Shaping a minibinder for a Cotesia lipocalin

A proline stands in a loop of the target, its ring next to a leucine. The target is a lipocalin/cytosolic fatty-acid binding domain-containing protein from Cotesia, and the binder is a helical protein of 67 residues. All structures and outcomes here are computer predictions, with nothing measured at the bench.

Target: MNSFIIVCCIIVAAYAQASQSKQIAACPKVRPMENLKISKKLFGYWYGCQESVTSFPELNKCILLIMEPNGPLGWSVISSGVSNKTGITTSMTATVTVDEQQHAITSVHYNSLPPGPITIGITILDTDYENYLVLWSCNDDQPQQTPGLWMLARNRTSCSSFKGKVKNVMDEIGVTLAMNSIDQINCS

Starting binder: MSDLELIKYAIRRLRKYVKDNGIKPLTDDDLEAFVKFFKIVLVVRDEDYDDDFLDEIVEYFIKKLNQ

Here is the predicted structure of the unmutated complex.
């Protein structure tokens, strides 16, 4: 038997198994925060502290979300950050609408992103409004992607104070995600 | 002001907006939809429901209705 033929068959079988054996896997079940209020307490500045995945390639450090009123069932968000590659600050704007029955389940719509508008499902898992905010994203149509888990704080210098909140969330969901700290040092 | 009184007041502002902007008169189904929508806003928004905010809610509803 020619070794080259055996290697080719193994590679094809592995590719086919990966493509064909991608089973329909549901996202981990999460409990959206109960009784979320859209109010002055939720709005304002949220500094990124930890993330399981990079949301946008240009937003690596000094990540900041500014939430402002926009409509009776949502808000707008300006997301900004600095690229590790270029050092350039980038901002992008989205409109957020809450689900009418589970208000912590949100649709985040980016109207001006290339190659066109996108909508992302984001669930608020926990916040005390004054200190920390925990966000979740998992696309049931693409559950093989690493779920998004973010922890944000009201202050760039308080990120370490709330690492326990992320651990508790992961324990409750029953997942282990590699979390990366977001650099908030020497930001403007 | 009770939630019922606030809903009635919001309906008056809705009717005024419709009249002032020359919009087709609202049907009973439209009013029922507005009440359902406004009740959701009352649950979600921890706000003072002053005239400016009520007008924002009314304008939002009319824009959504015409889509």
């Amino acid at each position: 038997m020619n070794s080259f033929i055996i290697v080719c068959c193994i590679i094809v079988a592995a590719y086919a198994q990966a493509s064909q054996s991608k089973q329909i896997a549901a996202c981990p079940k999460v409990r959206p925060m109960e009784n979320l209020k859209i109010s002055k307490k939720l709005f304002g500045y949220w500094y990124g502290c930890q993330e399981s995945v990079t949301s946008f390639p240009e937003l690596n450090k000094c990540i900041l979300l500014i939430m402002e009123p926009n409509g009776p069932l949502g808000w707008s968000v300006i997301s900004s950050g600095v690229s590790n590659k270029t050092g350039i600050t980038t901002s992008m704007t989205a409109t957020v609408t809450v689900d009418e029955q589970q208000h912590a389940i949100t649709s985040v719509h980016y109207n001006s992103l290339p190659p066109g508008p996108i909508t992302i499902g984001i669930t608020i898992l926990d916040t005390d409004y004054e200190n920390y905010l925990v966000l979740w994203s998992c696309n049931d149509d693409q559950p093989q992607q690493t779920p998004g888990l973010w922890m944000l704080a009201r202050n760039r210098t308080s990120c370490s104070s709330f690492k326990g909140k992320v651990k508790n969330v992961m324990d409750e969901i029953g997942v282990t995600l590699a979390m990366n700290s977001i650099d908030q040092i020497n930001c403007s | 002001m009770s939630d019922l009184e606030l809903i009635k007041y919001a309906i008056r502002r809705l009717r005024k907006y419709v009249k002032d902007n020359g919009i087709k008169p609202l049907t009973d189904d439209d009013l029922e939809a507005f009440v359902k929508f406004f009740k959701i806003v009352l649950v979600v928004r921890d706000e003072d429901y002053d005239d400016d905010f009520l007008d924002e809610i009314v304008e939002y509803f009319i824009k959504k209705l015409n889509q």

The binder's second and third helices meet that pair, target Pro72 and Leu73, while the end of helix 2 and the following loop lie along target Lys37 and Ile38. Each step mutates the binder's current lead, initially the starting design.

Step 1. Problem: Binder Phe37 packs on target Pro72 and Leu73. Val43 forms a backbone hydrogen bond to target Lys37, Asp46 rests against that lysine, and Asp50 has no steady contact. What do F37L, V43E, D46E and D50N do? Solution: The variant comes out ahead in the prediction and becomes the current lead. Leu37 only grazes the target, but Glu43 adds target His103. Glu46 gains contact with target Ser39, a backbone bond with Ile38 and a salt bridge with Lys41. Its longer reach may help, though no mutation is isolated.

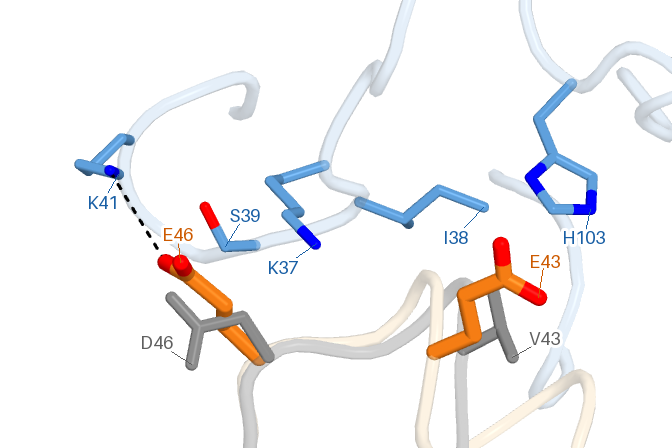
D46E and V43E near target Lys37, Ile38, Lys41 and His103, with old side chains gray, new ones orange and target residues blue. Here and below, any dashes link polar atoms that lie close in one sampled model; the text follows the consensus of the predictions, so the two can differ.

Step 2. Problem: Binder Ile40 touches target Leu73 and Glu100, Glu46 lines the Lys37 loop, Tyr60 covers Pro72, and Lys64 pairs with Glu100. How do I40T, E46D, Y60A and K64R fare? Solution: They land far behind in the prediction, with no reliable binding pose. Three side chains shrink, possibly removing too much packing.

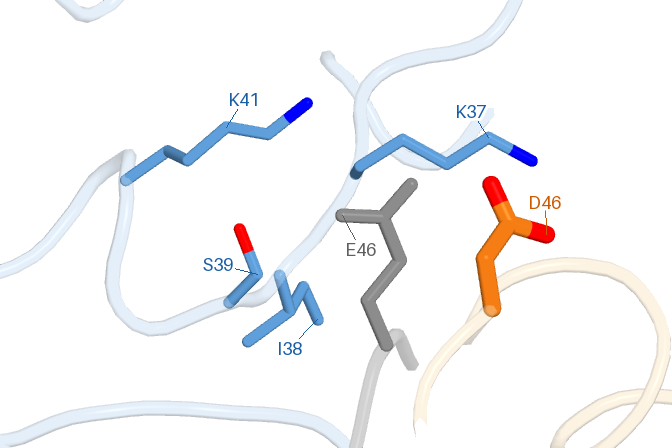
E46D overlaid on the earlier pose, beside target Lys37 and Lys41.

Step 3. Problem: What about just E46D and Y60A, at the binder's contacts with the target's Lys37 loop and Pro72? Solution: Again the variant comes out far behind, without a dependable pose. Shortening these two side chains is enough, perhaps because it weakens both ends of the interface.

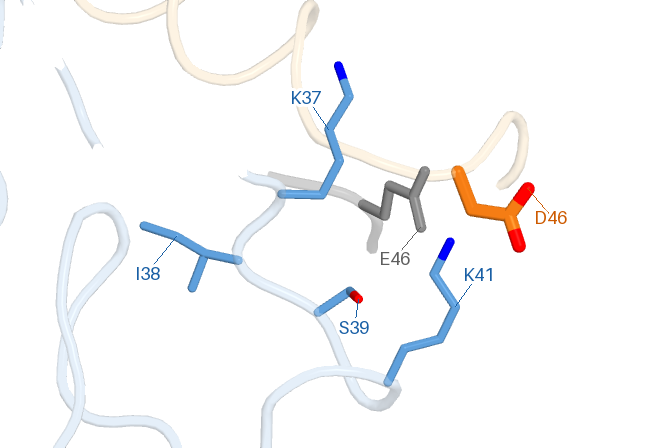
E46D on the earlier pose, near target Ile38 and Ser39.

Step 4. Problem: Binder Glu43 and Glu46 contact target Lys37, Arg45 hydrogen-bonds to the backbone of target Ile38, Gly71 and Pro72, and Ile57 touches Pro72. What follows from E43Y, R45Y, E46R and I57L? Solution: The prediction puts them far behind, and placement becomes uncertain. Tyrosine probably cannot reproduce arginine's several bonds, and Arg46 would face target lysines.

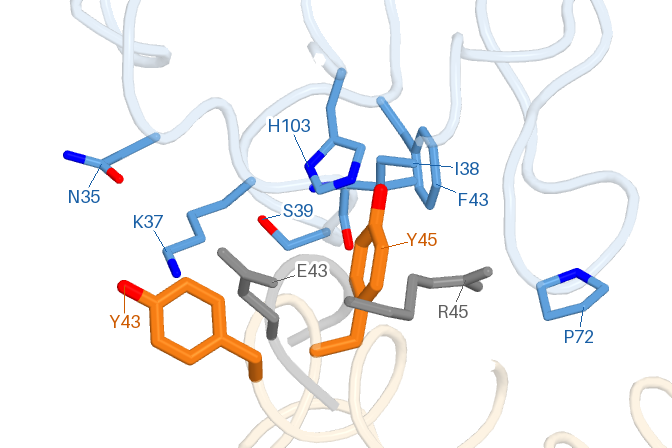
R45Y and E43Y overlaid on the earlier pose, near target Ile38, Pro72 and His103.

Step 5. Problem: Binder Val44 packs on target Ile38 and His103, Arg45 and Glu56 bond to target Gly71's backbone, and Phe53 touches Pro72. Where do V44A, R45K, F53Y and E56D lead? Solution: Far behind in the prediction, with no convincing pose. Each swap looks mild, but alanine offers less packing, and lysine lacks arginine's broad array of hydrogen-bond donors.

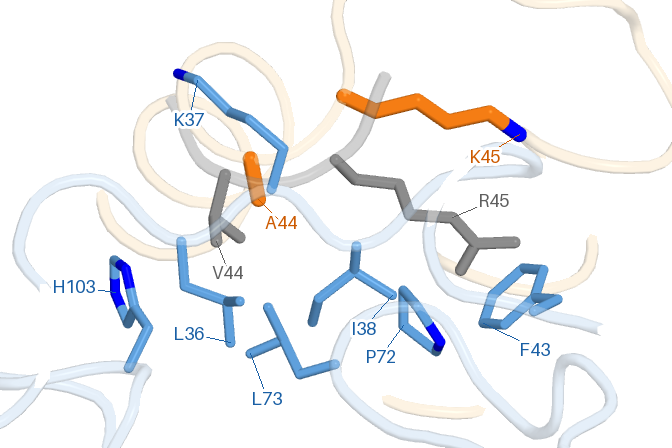
V44A and R45K on the earlier pose, beside target Ile38 and Pro72.

Step 6. Problem: Binder Ile40 lies on target Leu73 and Glu100, while Arg45 links the target's Ile38 and Pro72 loops. How do I40V and R45T compare? Solution: This pair falls far behind, and no pose is predicted with confidence. Threonine is probably too short to span the loops.

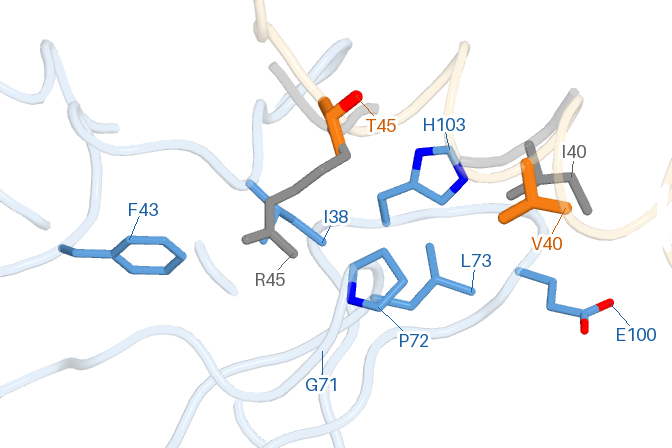
R45T and I40V with target Ile38, Gly71 and Leu73.

Step 7. Problem: Binder Leu37 grazes target Leu73, Ile40 touches Leu73 and Glu100, Glu56 bonds to Gly71, and Ile57 meets Pro72. What comes of L37F, I40F, E56K and I57T? Solution: The variant comes out behind in the prediction. Both phenylalanines pack on target Leu73, and Phe40 also reaches Val98 and His103. Thr57 keeps its proline contact, but Lys56 loses touch with the target. Wider contact need not mean better fit.

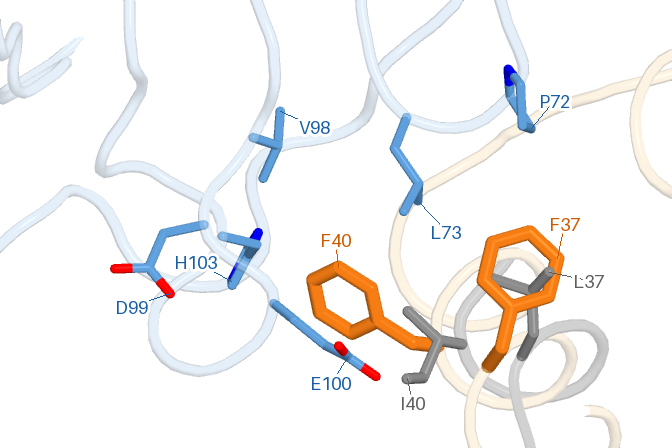
I40F and L37F near target Leu73, Val98 and Glu100.

Step 8. Problem: Binder Ile40 meets target Leu73 and Glu100, and Glu46 runs along the Lys37 loop. What happens with I40T and E46D? Solution: The prediction places them behind. Thr40 retains only target Leu73, and Asp46 just brushes Ser39, so both seem short of reach. A pose survives, suggesting that Y60A contributed to its loss in steps 2 and 3.

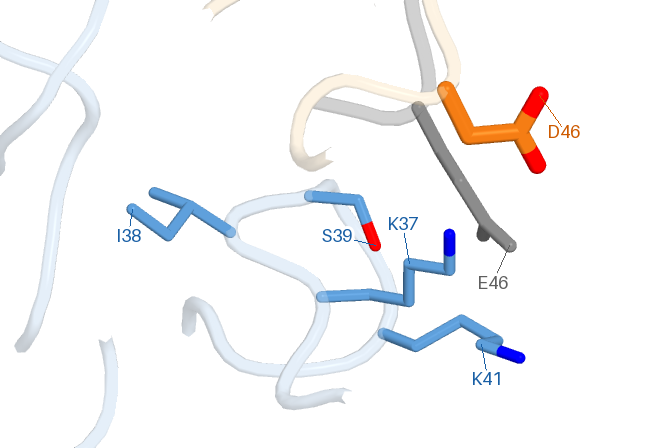
E46D beside target Lys37, Ser39 and Lys41.

Step 9. Problem: Binder Ile40 packs on target Leu73 and Glu100, whereas Leu42 has no steady partner. What do I40V and L42K bring? Solution: They come out far ahead in the prediction, and both enter the current lead. Val40 keeps both contacts and Lys42 makes none. Binder Tyr60 gains target Leu73, while Glu56 leaves Gly71. Valine may let the helices settle differently, but the contacts don't explain so large a gain. Step 6's setback now points toward R45T.

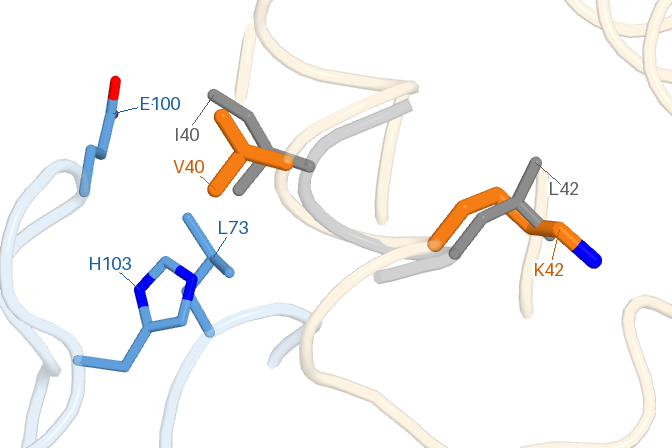
I40V and L42K with target Leu73, Glu100 and His103.

Step 10. Problem: Binder Lys36 has no steady contact, and Arg45 packs on target Ile38 while bonding to Gly71's backbone. How do K36R and R45L do? Solution: They finish far behind in the prediction, with no settled pose. R45L is the likelier cause, since leucine's side chain cannot donate a hydrogen bond.

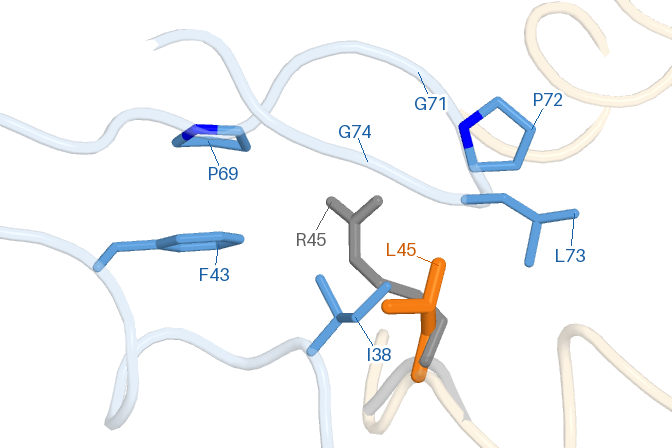
R45L overlaid on the earlier pose, near target Ile38 and Gly71.

Step 11. Problem: Binder Glu43 bonds to target Lys37, Arg45 to Gly71, and Phe53 and Ile57 pack on Pro72. What results from E43M, R45K, F53H and I57R? Solution: The variant trails far behind, its predicted placement unreliable. Polar side chains probably suit the proline ring poorly, and arginine's bonding is altered too.

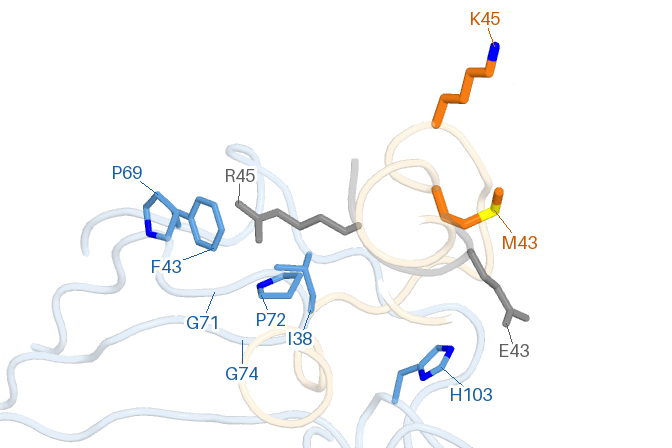
R45K and E43M on the earlier pose, near target Ile38, Gly71 and His103.

Step 12. Problem: Binder Leu37 skims target Leu73 and Glu100, Val44 and Glu46 pair with Ile38's backbone, and Tyr60 covers Pro72 and Leu73. What about L37A, V44P, E46V and Y60M? Solution: Far behind is where the prediction leaves them, with no trustworthy pose. Proline lacks an amide hydrogen and constrains the backbone, so it may disrupt that pairing.

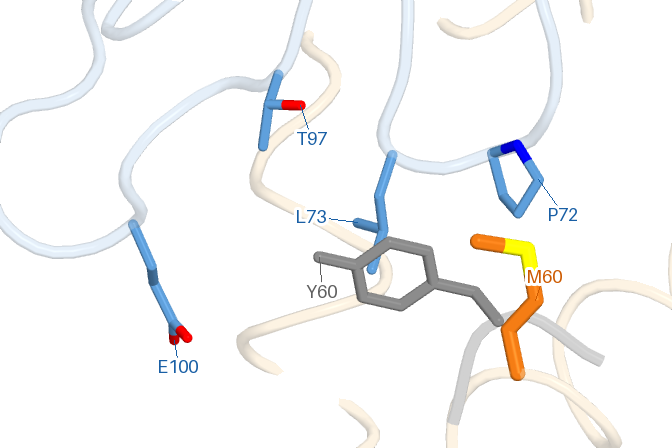
Y60M beside target Pro72 and Leu73.

Step 13. Problem: Binder Leu37 lightly touches target Leu73 and Glu100, and Ile57 sits on Pro72. What do L37Y and I57L change? Solution: The design drops far behind in the prediction and has no clear pose. The old contacts explain little, though either mutation could disturb how the binder's helices pack together.

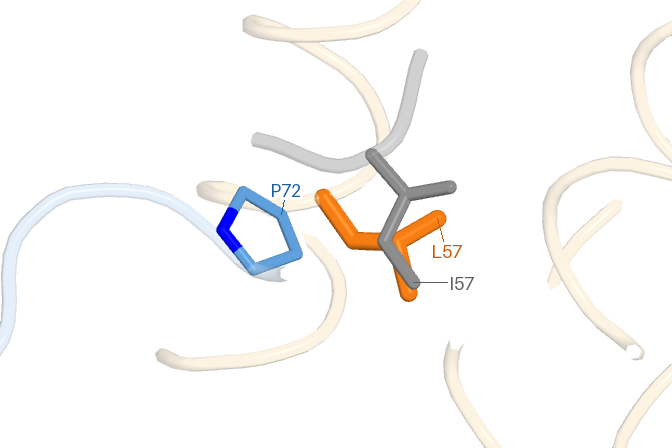
I57L next to target Pro72.

Step 14. Problem: Binder Ile7, in helix 1, has no steady target contact, while Tyr60 packs on target Pro72 and Leu73. How do I7L and Y60L fare? Solution: This pair comes out ahead in the prediction and joins the current lead. Leu60 keeps both partners, binder Glu56 now touches target Pro72, and Leu7 makes no contact. Leucine may supply the nonpolar surface that alanine lacked, though I7L could also contribute.

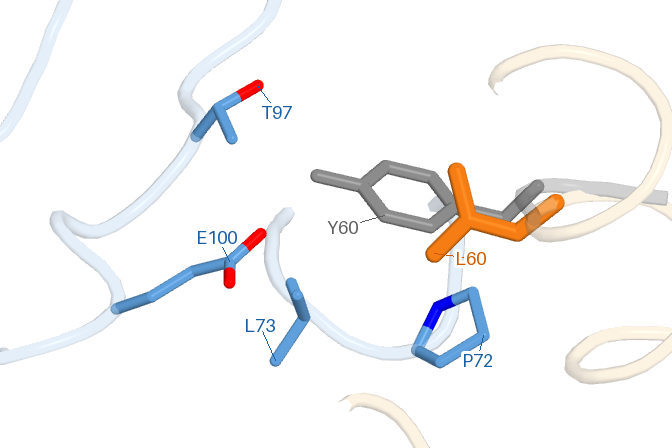
Y60L with target Pro72, Leu73 and Glu100.

Step 15. Problem: Binder Leu37 brushes target Leu73 and Glu100, and Lys64 forms a salt bridge with Glu100. What follows from L37I and K64E? Solution: The prediction sets them far behind, without a credible pose. Reversing the charge probably turns attraction to target Glu100 into repulsion.

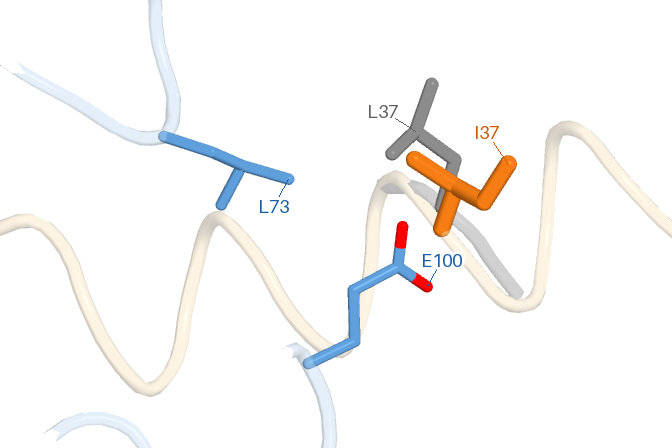
L37I overlaid on the earlier pose, near target Leu73 and Glu100.

Step 16. Problem: Binder Arg45 connects target Ile38 and Gly71, and Phe53 rests on Pro72. How do R45V and F53W compare? Solution: They too come out far behind, with the predicted pose in doubt. Valine cannot make arginine's side-chain bond, and tryptophan may crowd the proline.

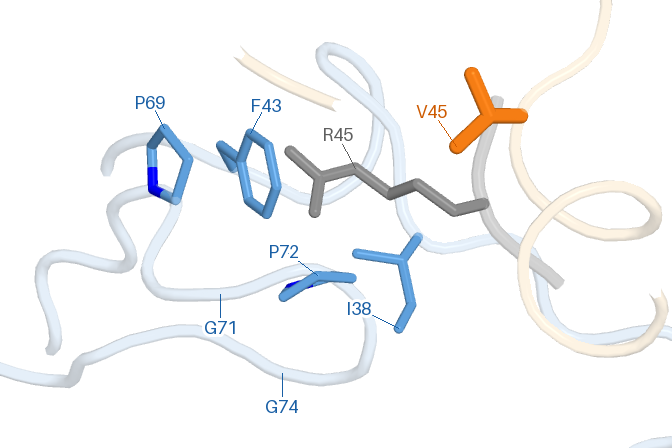
R45V on the earlier pose, beside target Ile38 and Gly71.

Step 17. Problem: Binder Val40 touches target Leu73 and Glu100, Glu43 bonds to Lys37, and Val44 and Glu46 pair with Ile38's backbone. What do V40I, E43V, V44I and E46D do? Solution: The variant ends far behind in the prediction, although it retains a pose. Val43 and Ile44 keep their backbone bonds, but Ile40 misses target Leu73, and Asp46 loses its bond and only skims the loop. As in step 8, aspartate looks too short.

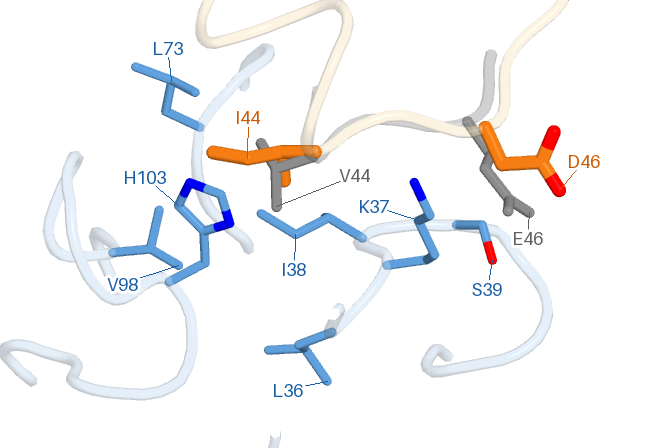
V44I and E46D near target Lys37, Ile38 and His103.

Step 18. Problem: Binder Val44 nestles against target Ile38 and His103, and Ile57 against Pro72. What comes of V44Y and I57V? Solution: The prediction has them far behind, with no firm placement. Tyrosine may be too bulky to preserve the backbone pairing, while valine trims the packing on the proline.

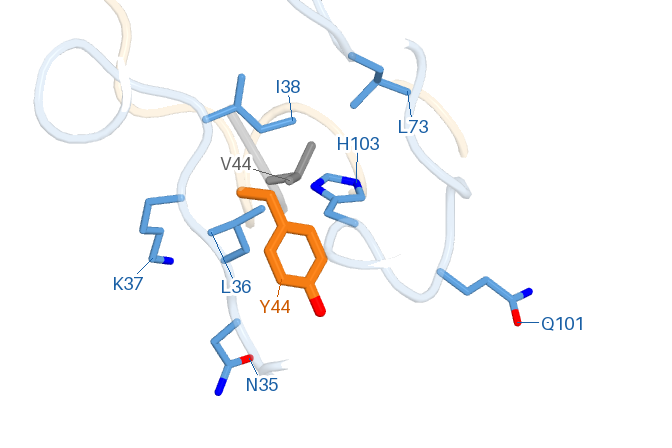
V44Y beside target Ile38 and His103.

The best design is the one from step 14, far ahead of the start in the prediction and with a confidently modelled interface. It carries I7L, F37L, I40V, L42K, V43E, D46E, D50N and Y60L.

Final binder: MSDLELLKYAIRRLRKYVKDNGIKPLTDDDLEAFVKLFKVVKEVREEDYNDDFLDEIVELFIKKLNQ

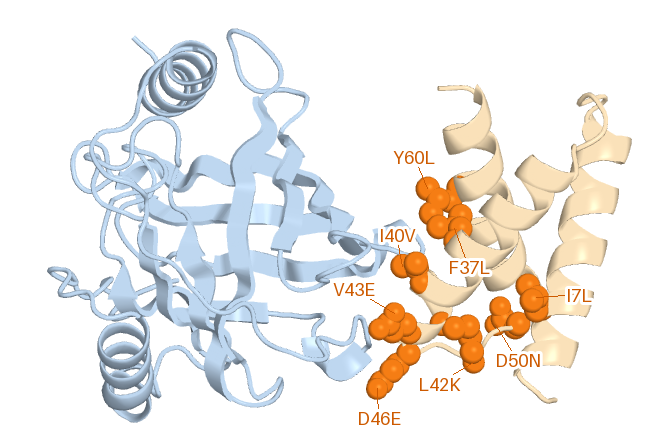
The final complex, with the target pale blue, the binder pale orange and side chains changed from the start as orange spheres.

What does this target want? The predictions favor a largely nonpolar cradle around target Pro72 and Leu73, built from binder Val40, Val41, Phe53, Ile57 and Leu60. Along target Lys37 and Ile38, they favor backbone hydrogen bonds from binder positions 43, 44 and 46, with a compact valine at 44 and glutamate's reach at 46. Binder Arg45 links target Ile38 to Gly71, and binder Lys64 supplies a positive charge opposite target Glu100.

The predictions disfavor designs that replace Arg45, even with lysine, or that put proline or tyrosine at 44, aspartate at 46, alanine at 60 or glutamate at 64. Every mutation was tried in company, so these preferences remain inferences.